# Tuning a minibinder against an ABM domain protein

The starting design is a 64-residue helical minibinder set against the strands and loops of its target, an ABM domain-containing protein from Mycobacteriales. All structures and outcomes here come from computational prediction, so real binding may differ.

Target: MAAIVWLTGVARQWTATGRPPHAHAAGKALPREEGSMFLQVFQGKVADEDGLRRCMDRWSEELRPGADGYLGSTCGLSDDGTFLCMVRFESEDAARRNSSRPEQGEWWAECERCFEGPVTFMDCPDVTMWLDGGSDDAGFVQVLEGHTTDAHRMRELLTQNGSRLHEVRPEIIGGTFGTYGEDGYIEAVYFRSEAEAREHEKMEVPDDLRELMQEEERIMGKVTYYDLHNPMMISAGTSGMGESR

Starting binder: MLTKEEKRKIFREIQREHPSNMKEAYKKMFDAGLTAEDIYELMKKNGIYSPNALEYIKKYEKLR

The predicted pose of the binder on its target:
Amino acid sequence: MAAIVWLTGVARQWTATGRPPHAHAAGKALPREEGSMFLQVFQGKVADEDGLRRCMDRWSEELRPGADGYLGSTCGLSDDGTFLCMVRFESEDAARRNSSRPEQGEWWAECERCFEGPVTFMDCPDVTMWLDGGSDDAGFVQVLEGHTTDAHRMRELLTQNGSRLHEVRPEIIGGTFGTYGEDGYIEAVYFRSEAEAREHEKMEVPDDLRELMQEEERIMGKVTYYDLHNPMMISAGTSGMGESR
Amino acid sequence: MLTKEEKRKIFREIQREHPSNMKEAYKKMFDAGLTAEDIYELMKKNGIYSPNALEYIKKYEKLR
């Protein structure tokens, strides 16, 4: 979401001027899409970074081959010492099958000891991808977490404007937007490089994207940013499961 | 005595602040009248869970 990233260093206290301009009709829940991608996010304060990296490497080598329906992970350590990992599955059922493997439980017990307290998990059954959801080739990932007054509208803005965002800022190579609970959201925005991202966020915003950014600011609420300067990617491509030839 | 809806509203308001320190978030919730069990159940209802979190939350409740 280029609009949010475009403003990450500016005017953060009042980026949402705080007014849902209109009460939306409560209770008009849309049906969930069948077979929707599932995103599981976990985060916690790290006590043993080297140990955690070894745990993640072990998962990729030993456990990933048996994780049917696994689509990949984007993880990293943010400046405040939080490790954040976004794990993509083709469905909630695939995520639950992975969680039920005894070896997954054994791995987690080892991995959990690398954290300085509780690790929290957020389940996102409603996931929207734009520009194919991002790339394992990204050199920088920015994660946005907040609570929105209109998740449906945020999804529309992302899907309708993703190609335009890439035209203006070619270092933006995709994103994945997930919602959890009543109004929580987590979005990862994938960048080719951090240097390009920081340089281009200083550019003047085209008029058409300015209107987009203003609407987002009205509905996205207070945003917490996690800069993954050295993202760790785990690819599903070597498993071969779920691929057509 | 807080109603179920009042507890939910308090939880959501504090959660929206996104405190960088989980201890700070729990402390605010306890000060507002939520118990460790309230917090744990509200987390789960809002799509957030943490294995063994109830034990951690209870530790902060006792230290308060």

The binder's first helix offers Arg8 and Arg12 to the target's acidic Glu182/Asp183 loop, while its Arg16 rests on target His147. Binder residues 47 to 51 run alongside the target's Val119 to Asp123 stretch, making backbone hydrogen bonds, and Tyr56 in the binder's fourth helix lies against target Gly117 and Pro118.

Candidate 1. The substitution p.Tyr49Arg greatly improves predicted affinity. Like the tyrosine, this loop arginine packs against target Phe121 and shares a backbone hydrogen bond with it, but it adds a salt bridge to Asp123. A long side chain with a positive tip probably serves both neighbours at once. This becomes the running best.

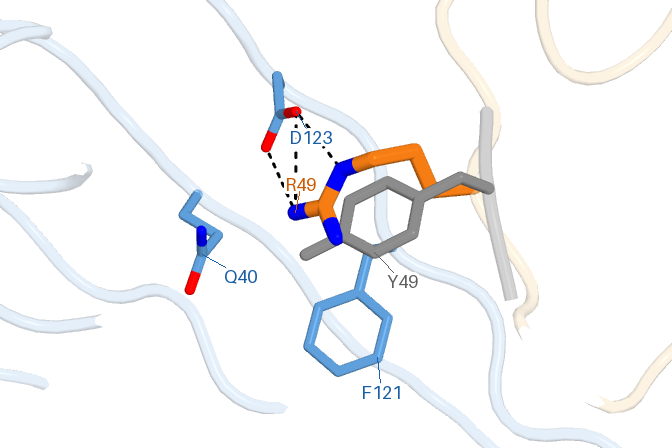
Close-up of p.Tyr49Arg with target Gln40, Phe121 and Asp123, showing the old side chain in gray, the new one in orange and target residues in blue. Throughout, dashed lines are the polar contacts of just the one model drawn; the description keeps to bonds found in a majority of the models.

Candidate 2. With p.Ser20Leu/p.Arg49Met, the modelled hold is far weaker, and no reliable pose emerges. Binder loop residue Ser20 had nestled against target Thr224. Leucine may be too bulky there, and methionine cannot keep the Asp123 salt bridge.

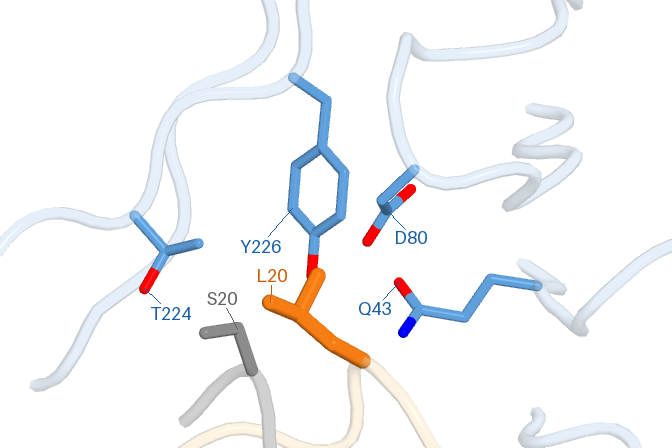
Close-up of p.Ser20Leu with target Gln43, Thr224 and Tyr226.

Candidate 3. Once p.Arg12His/p.Pro51Val is made, the predicted grip is much looser and the binder's placement uncertain. Arg12 had paired with target Glu182 and Asp183, and Pro51 had leaned on Phe121. Histidine is shorter and mostly neutral, while valine removes proline's backbone constraint. Either could matter.

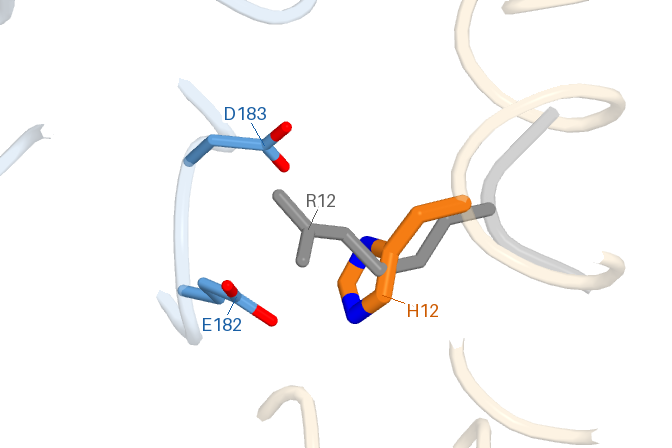
Close-up of p.Arg12His with target Glu182 and Asp183.

Candidate 4. The trio p.Asn46Ser/p.Gly47Phe/p.Arg49Met sharply lowers predicted affinity, leaving no trustworthy pose. Binder Asn46 and Gly47 had only grazed the target near Tyr180 and Gly181. Phenylalanine may not fit the glycine's space, but the Asp123 salt bridge is also forfeited.

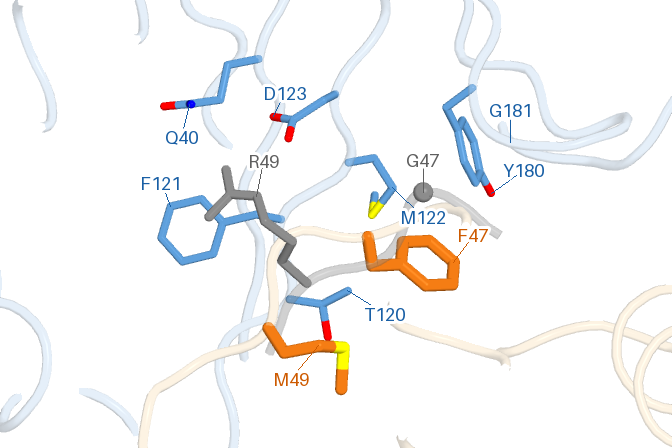
Close-up of p.Gly47Phe/p.Arg49Met overlaid on the earlier pose, with target Phe121, Asp123 and Tyr180.

Candidate 5. With p.Pro19Tyr/p.Ser50Glu/p.Asn52Val, the binder is expected to hold far less firmly and finds no settled position. Its Pro19 had brushed target Lys222 and Thr224, Ser50 had hydrogen-bonded to the Val119 backbone, and Asn52 to Glu112. Valine has no side-chain donor, and glutamate brings negative charge toward an acidic surface.

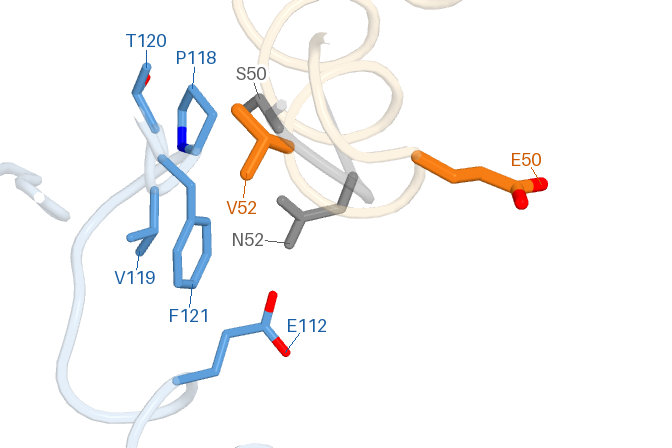
Close-up of p.Ser50Glu/p.Asn52Val overlaid on the earlier pose, with target Glu112, Val119 and Thr120.

Candidate 6. After p.Arg12Phe/p.Arg16Glu/p.Asn46Val, the computed grip is far looser, with no dependable pose. Both binder arginines had formed salt bridges to target Asp183, whereas Asn46 made little contact. Removing one positive charge and reversing another probably suits this acidic loop poorly.

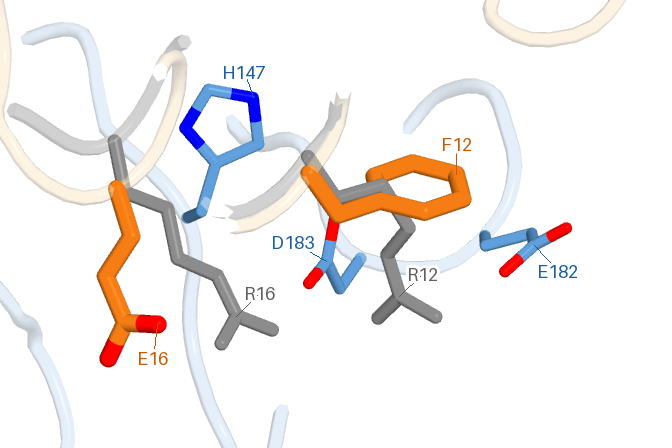
Close-up of p.Arg12Phe/p.Arg16Glu overlaid on the earlier pose, with target His147, Glu182 and Asp183.

Candidate 7. The set p.Arg16Lys/p.Arg49Thr/p.Ser50Glu cuts predicted affinity steeply and leaves the pose in doubt. Lysine preserves the charge that binder Arg16 offered Asp183, so suspicion falls more on the other two. Threonine cannot replace the salt bridge to target Asp123, and glutamate lacks serine's hydroxyl for the Val119 backbone.

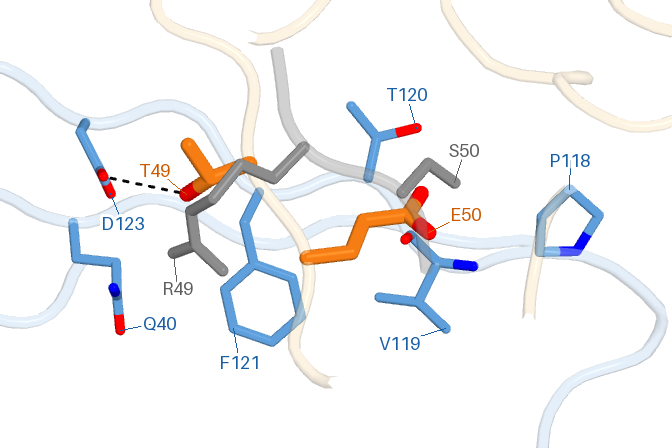
Close-up of p.Arg49Thr/p.Ser50Glu with target Val119, Phe121 and Asp123.

Candidate 8. With p.Arg12Lys/p.Asn46Asp, the modelled hold is firmer. Binder Lys12 keeps the salt bridge to target Asp183 but gives up arginine's contacts with Glu182. Asp46, in the third helix, turns a glancing contact into a hydrogen bond with the Glu182 backbone, although it sits near like charges. That bond may outweigh the repulsion, but neither substitution is tested alone. Both carry forward.

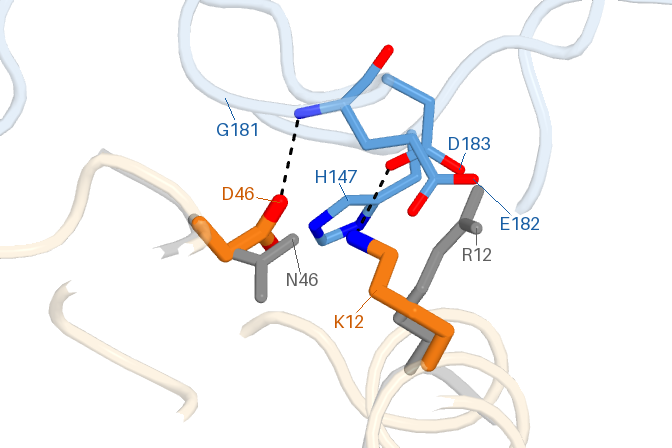
Close-up of p.Arg12Lys/p.Asn46Asp with target Gly181, Glu182 and Asp183.

Candidate 9. Once p.Gln15Leu/p.Arg16Asn/p.Asn52Phe is made, the expected grip loosens greatly and no clear pose remains. Binder Gln15 had hydrogen-bonded to target His147, Arg16 had paired with Asp183, and Asn52 had bonded to Glu112. The replacements are ill equipped for those polar roles, though their individual costs are unknown.

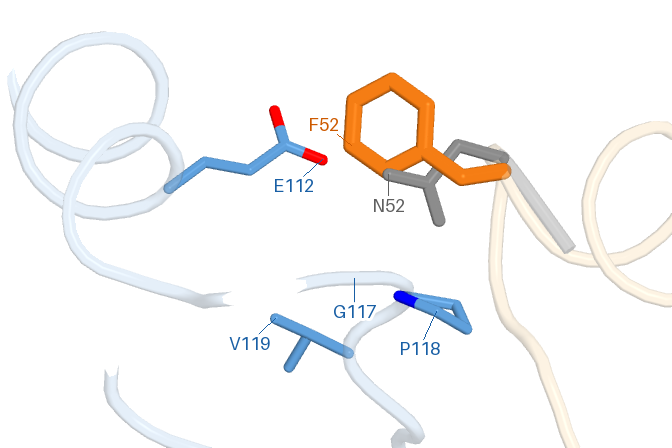
Close-up of p.Asn52Phe overlaid on the earlier pose, with target Glu112 and Pro118.

Candidate 10. On its own, p.Asn21Tyr weakens predicted affinity. The binder's loop asparagine had no consistent target contact, and the tyrosine merely skims His147. These contacts do not explain the decline.

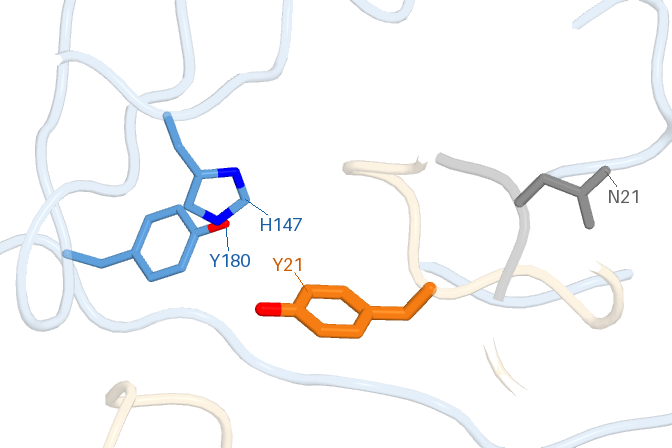
Close-up of p.Asn21Tyr with target His147 and Tyr180, the old binder overlaid on the new pose.

Candidate 11. With p.Gln15Lys/p.Ser50Val, the computed hold is much weaker and the placement unresolved. Lysine could still donate a hydrogen bond to target His147, as glutamine did. Valine, however, replaces the hydroxyl of binder Ser50 with a branched, nonpolar group, which may sit badly beside target Val119 and Thr120.

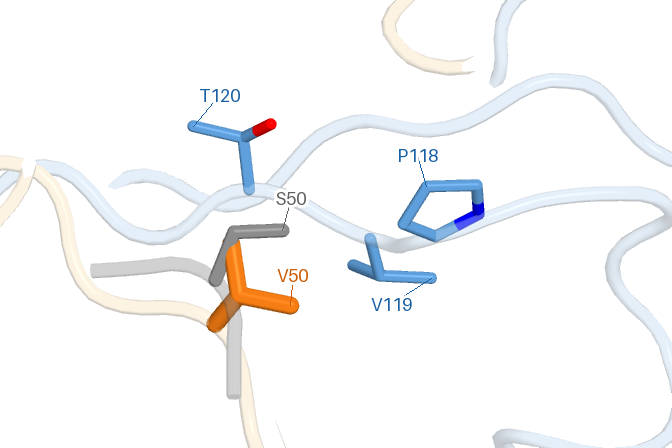
Close-up of p.Ser50Val with target Pro118, Val119 and Thr120.

Candidate 12. After p.Lys59Met, the binder is predicted to grip about as tightly as the running best does. Neither side chain at this fourth-helix position makes lasting contact with the target, which likely explains the indifference. Lys59 stays.

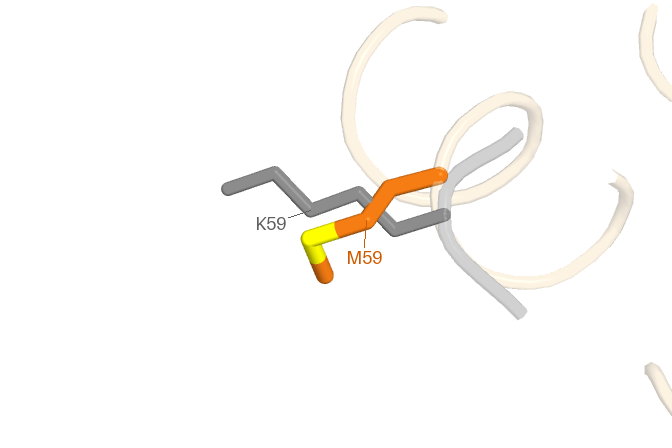
Close-up of p.Lys59Met, with no target residue near enough to draw.

Candidate 13. The combination p.Ser20Ala/p.Arg49Glu/p.Ala53Gln greatly reduces predicted affinity, with no credible pose. Binder Ser20 had hydrogen-bonded to target Thr224, and Ala53 had lightly touched Pro118. The likeliest problem is Glu49, which puts a negative charge where arginine paired with Asp123.

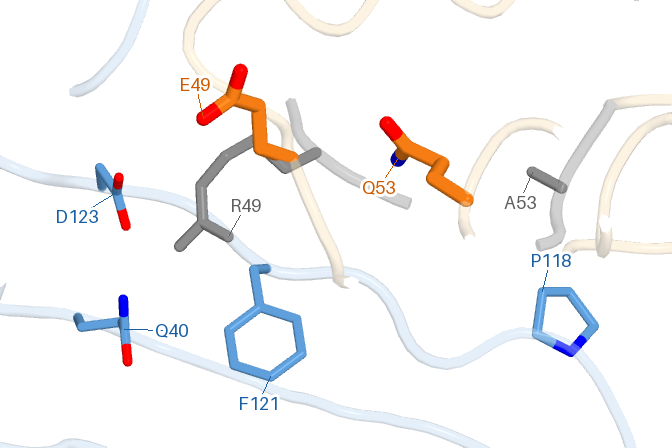
Close-up of p.Arg49Glu/p.Ala53Gln with target Pro118, Phe121 and Asp123.

Candidate 14. With p.Lys12Arg/p.Gln15Tyr/p.Gly47Val, the modelled hold is far weaker and the binder cannot be placed reliably. Arginine at 12 paired with target Asp183 in earlier designs, so it is an unlikely cause. Tyrosine may disturb the His147 contact, or valine may crowd the space beside target Met122 and Tyr180.

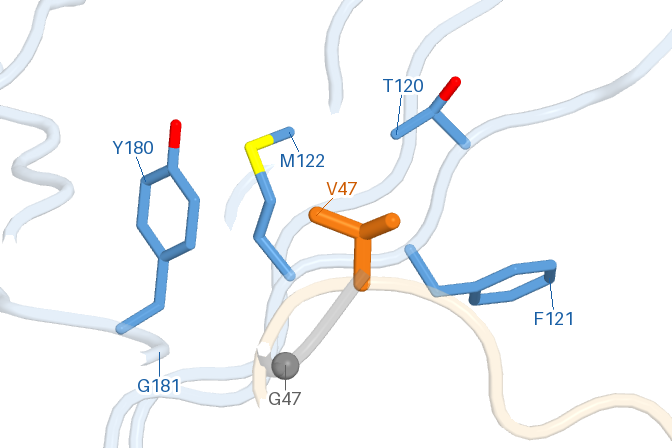
Close-up of p.Gly47Val with target Phe121, Met122 and Tyr180.

Candidate 15. Once p.Gln15Lys/p.Ser20Gly/p.Asn21Tyr is made, the predicted grip is tighter, and the pose shifts. Binder Lys15 retains the hydrogen bond and packing with target His147. Gly20 gives up serine's bond to Thr224, but neighbouring Pro19 now bonds to Thr224 through the backbone and packs against Gly146 and Val223. Tyr21 settles on target Gly44 and Lys45 and hydrogen-bonds to the Pro118 backbone. Since that tyrosine hurt alone, context matters, and glycine may let the loop rearrange around it. All three carry forward.

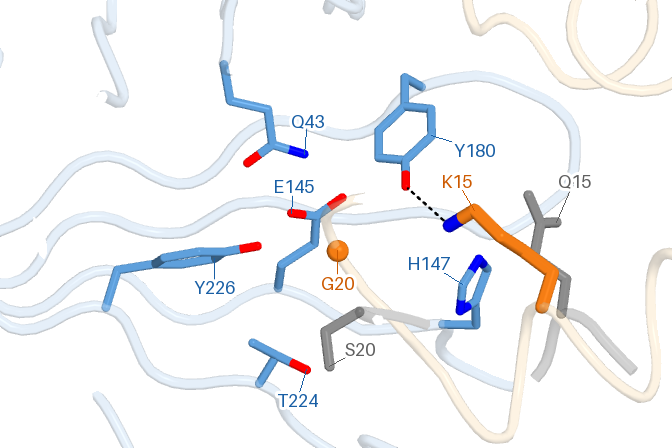
Close-up of p.Gln15Lys/p.Ser20Gly with target Glu145, His147 and Thr224.

Candidate 16. The set p.Phe30Leu/p.Ser50Val/p.Lys59Met sharply weakens predicted affinity and yields no convincing pose. Binder Phe30 and Lys59 had no regular target contact, and p.Lys59Met was neutral earlier. That again points to losing Ser50's bond with target Val119, though Phe30 could matter to the binder's own fold.

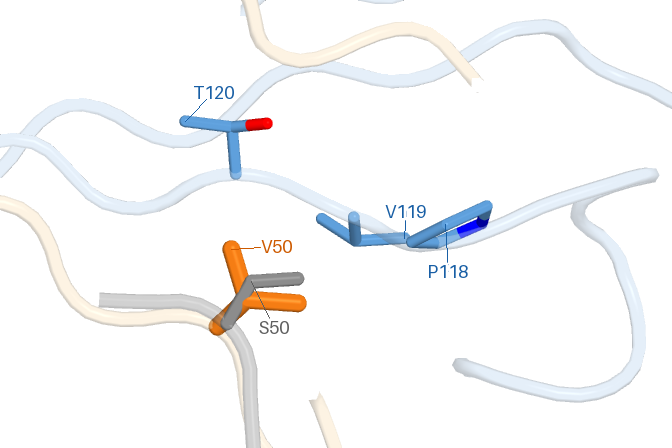
Close-up of p.Ser50Val with target Pro118, Val119 and Thr120.

Candidate 17. With p.Arg8His/p.Lys23Arg/p.Arg49Ile, the expected hold is much weaker and the pose indeterminate. Binder Lys23 had no stable target contact, but Arg8 and Arg49 had paired with Glu182 and Asp123 respectively. Giving up both salt bridges is a plausible cause.

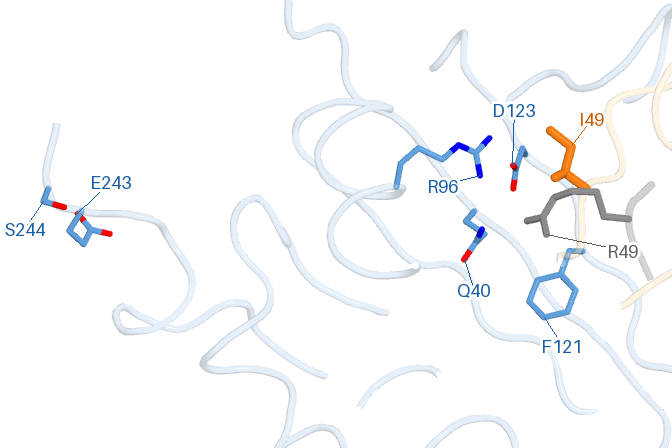
Close-up of p.Arg49Ile with target Gln40, Phe121 and Asp123.

Candidate 18. After p.Gly47Phe, the predicted grip is far looser, with no reliable pose. Binder Gly47 had only light contact with target Phe121 to Asp123, Tyr180 and Gly181, yet this substitution alone is enough to upset the complex. The site probably needs glycine's small size or backbone freedom.

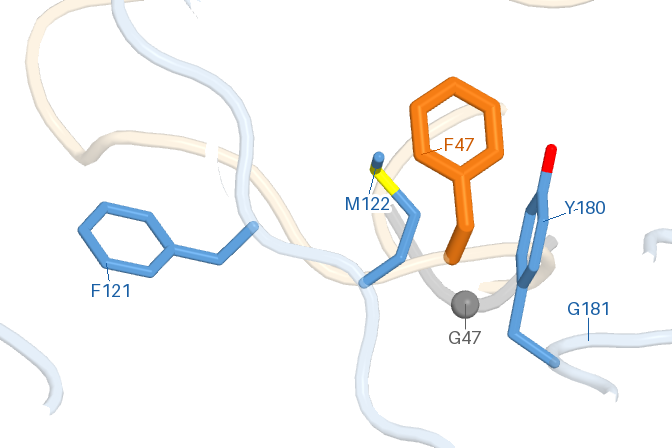
Close-up of p.Gly47Phe overlaid on the earlier pose, with target Phe121, Met122, Tyr180 and Gly181.

The best design overall is candidate 15, which carries p.Arg12Lys/p.Gln15Lys/p.Ser20Gly/p.Asn21Tyr/p.Asn46Asp/p.Tyr49Arg. It is predicted to bind far better than the start, and its interface is modelled with confidence.

Final binder: MLTKEEKRKIFKEIKREHPGYMKEAYKKMFDAGLTAEDIYELMKKDGIRSPNALEYIKKYEKLR

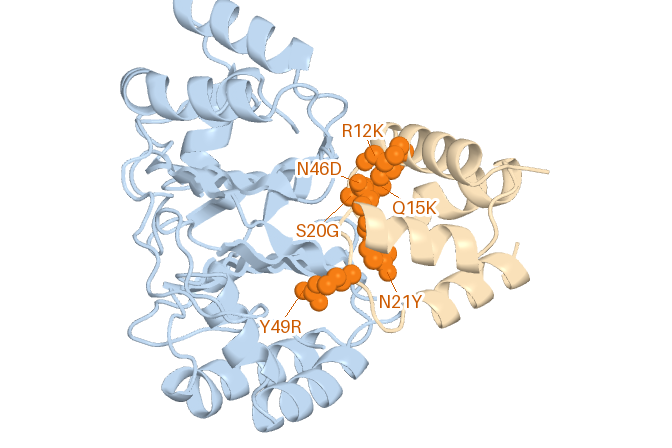
The whole final complex, with the target in pale blue, the binder in pale orange and side chains that differ from the start as orange spheres.

Against this target, the predictions favor a binder loop lying closely along the Val119 to Asp123 stretch. The clearest preferences are arginine at binder position 49, serving target Phe121 and Asp123, and glycine at 47. Around them, hydrophobic Ile48 packs on target Met122 and Tyr180, small polar Ser50 bonds to Val119, Asn52 bonds to Glu112, and aromatic Tyr56 covers Pro118.

On the first helix, they favor positive side chains at 8, 12 and 16 facing target Glu182 and Asp183, and a hydrogen-bond donor at 15 for His147. Binder Glu17 pairs with target Lys222, and Asp46 is accommodated beside the acidic loop, where it bonds to the backbone. Pro19, Gly20 and Tyr21 are best treated as a unit, kept alongside Lys15.

The predictions argue against bulk at 47, valine or glutamate at 50, and removing or reversing the positive charges that meet the target's acids. Apart from phenylalanine at 47, those warnings rest on substitutions made in combination, so they are less certain.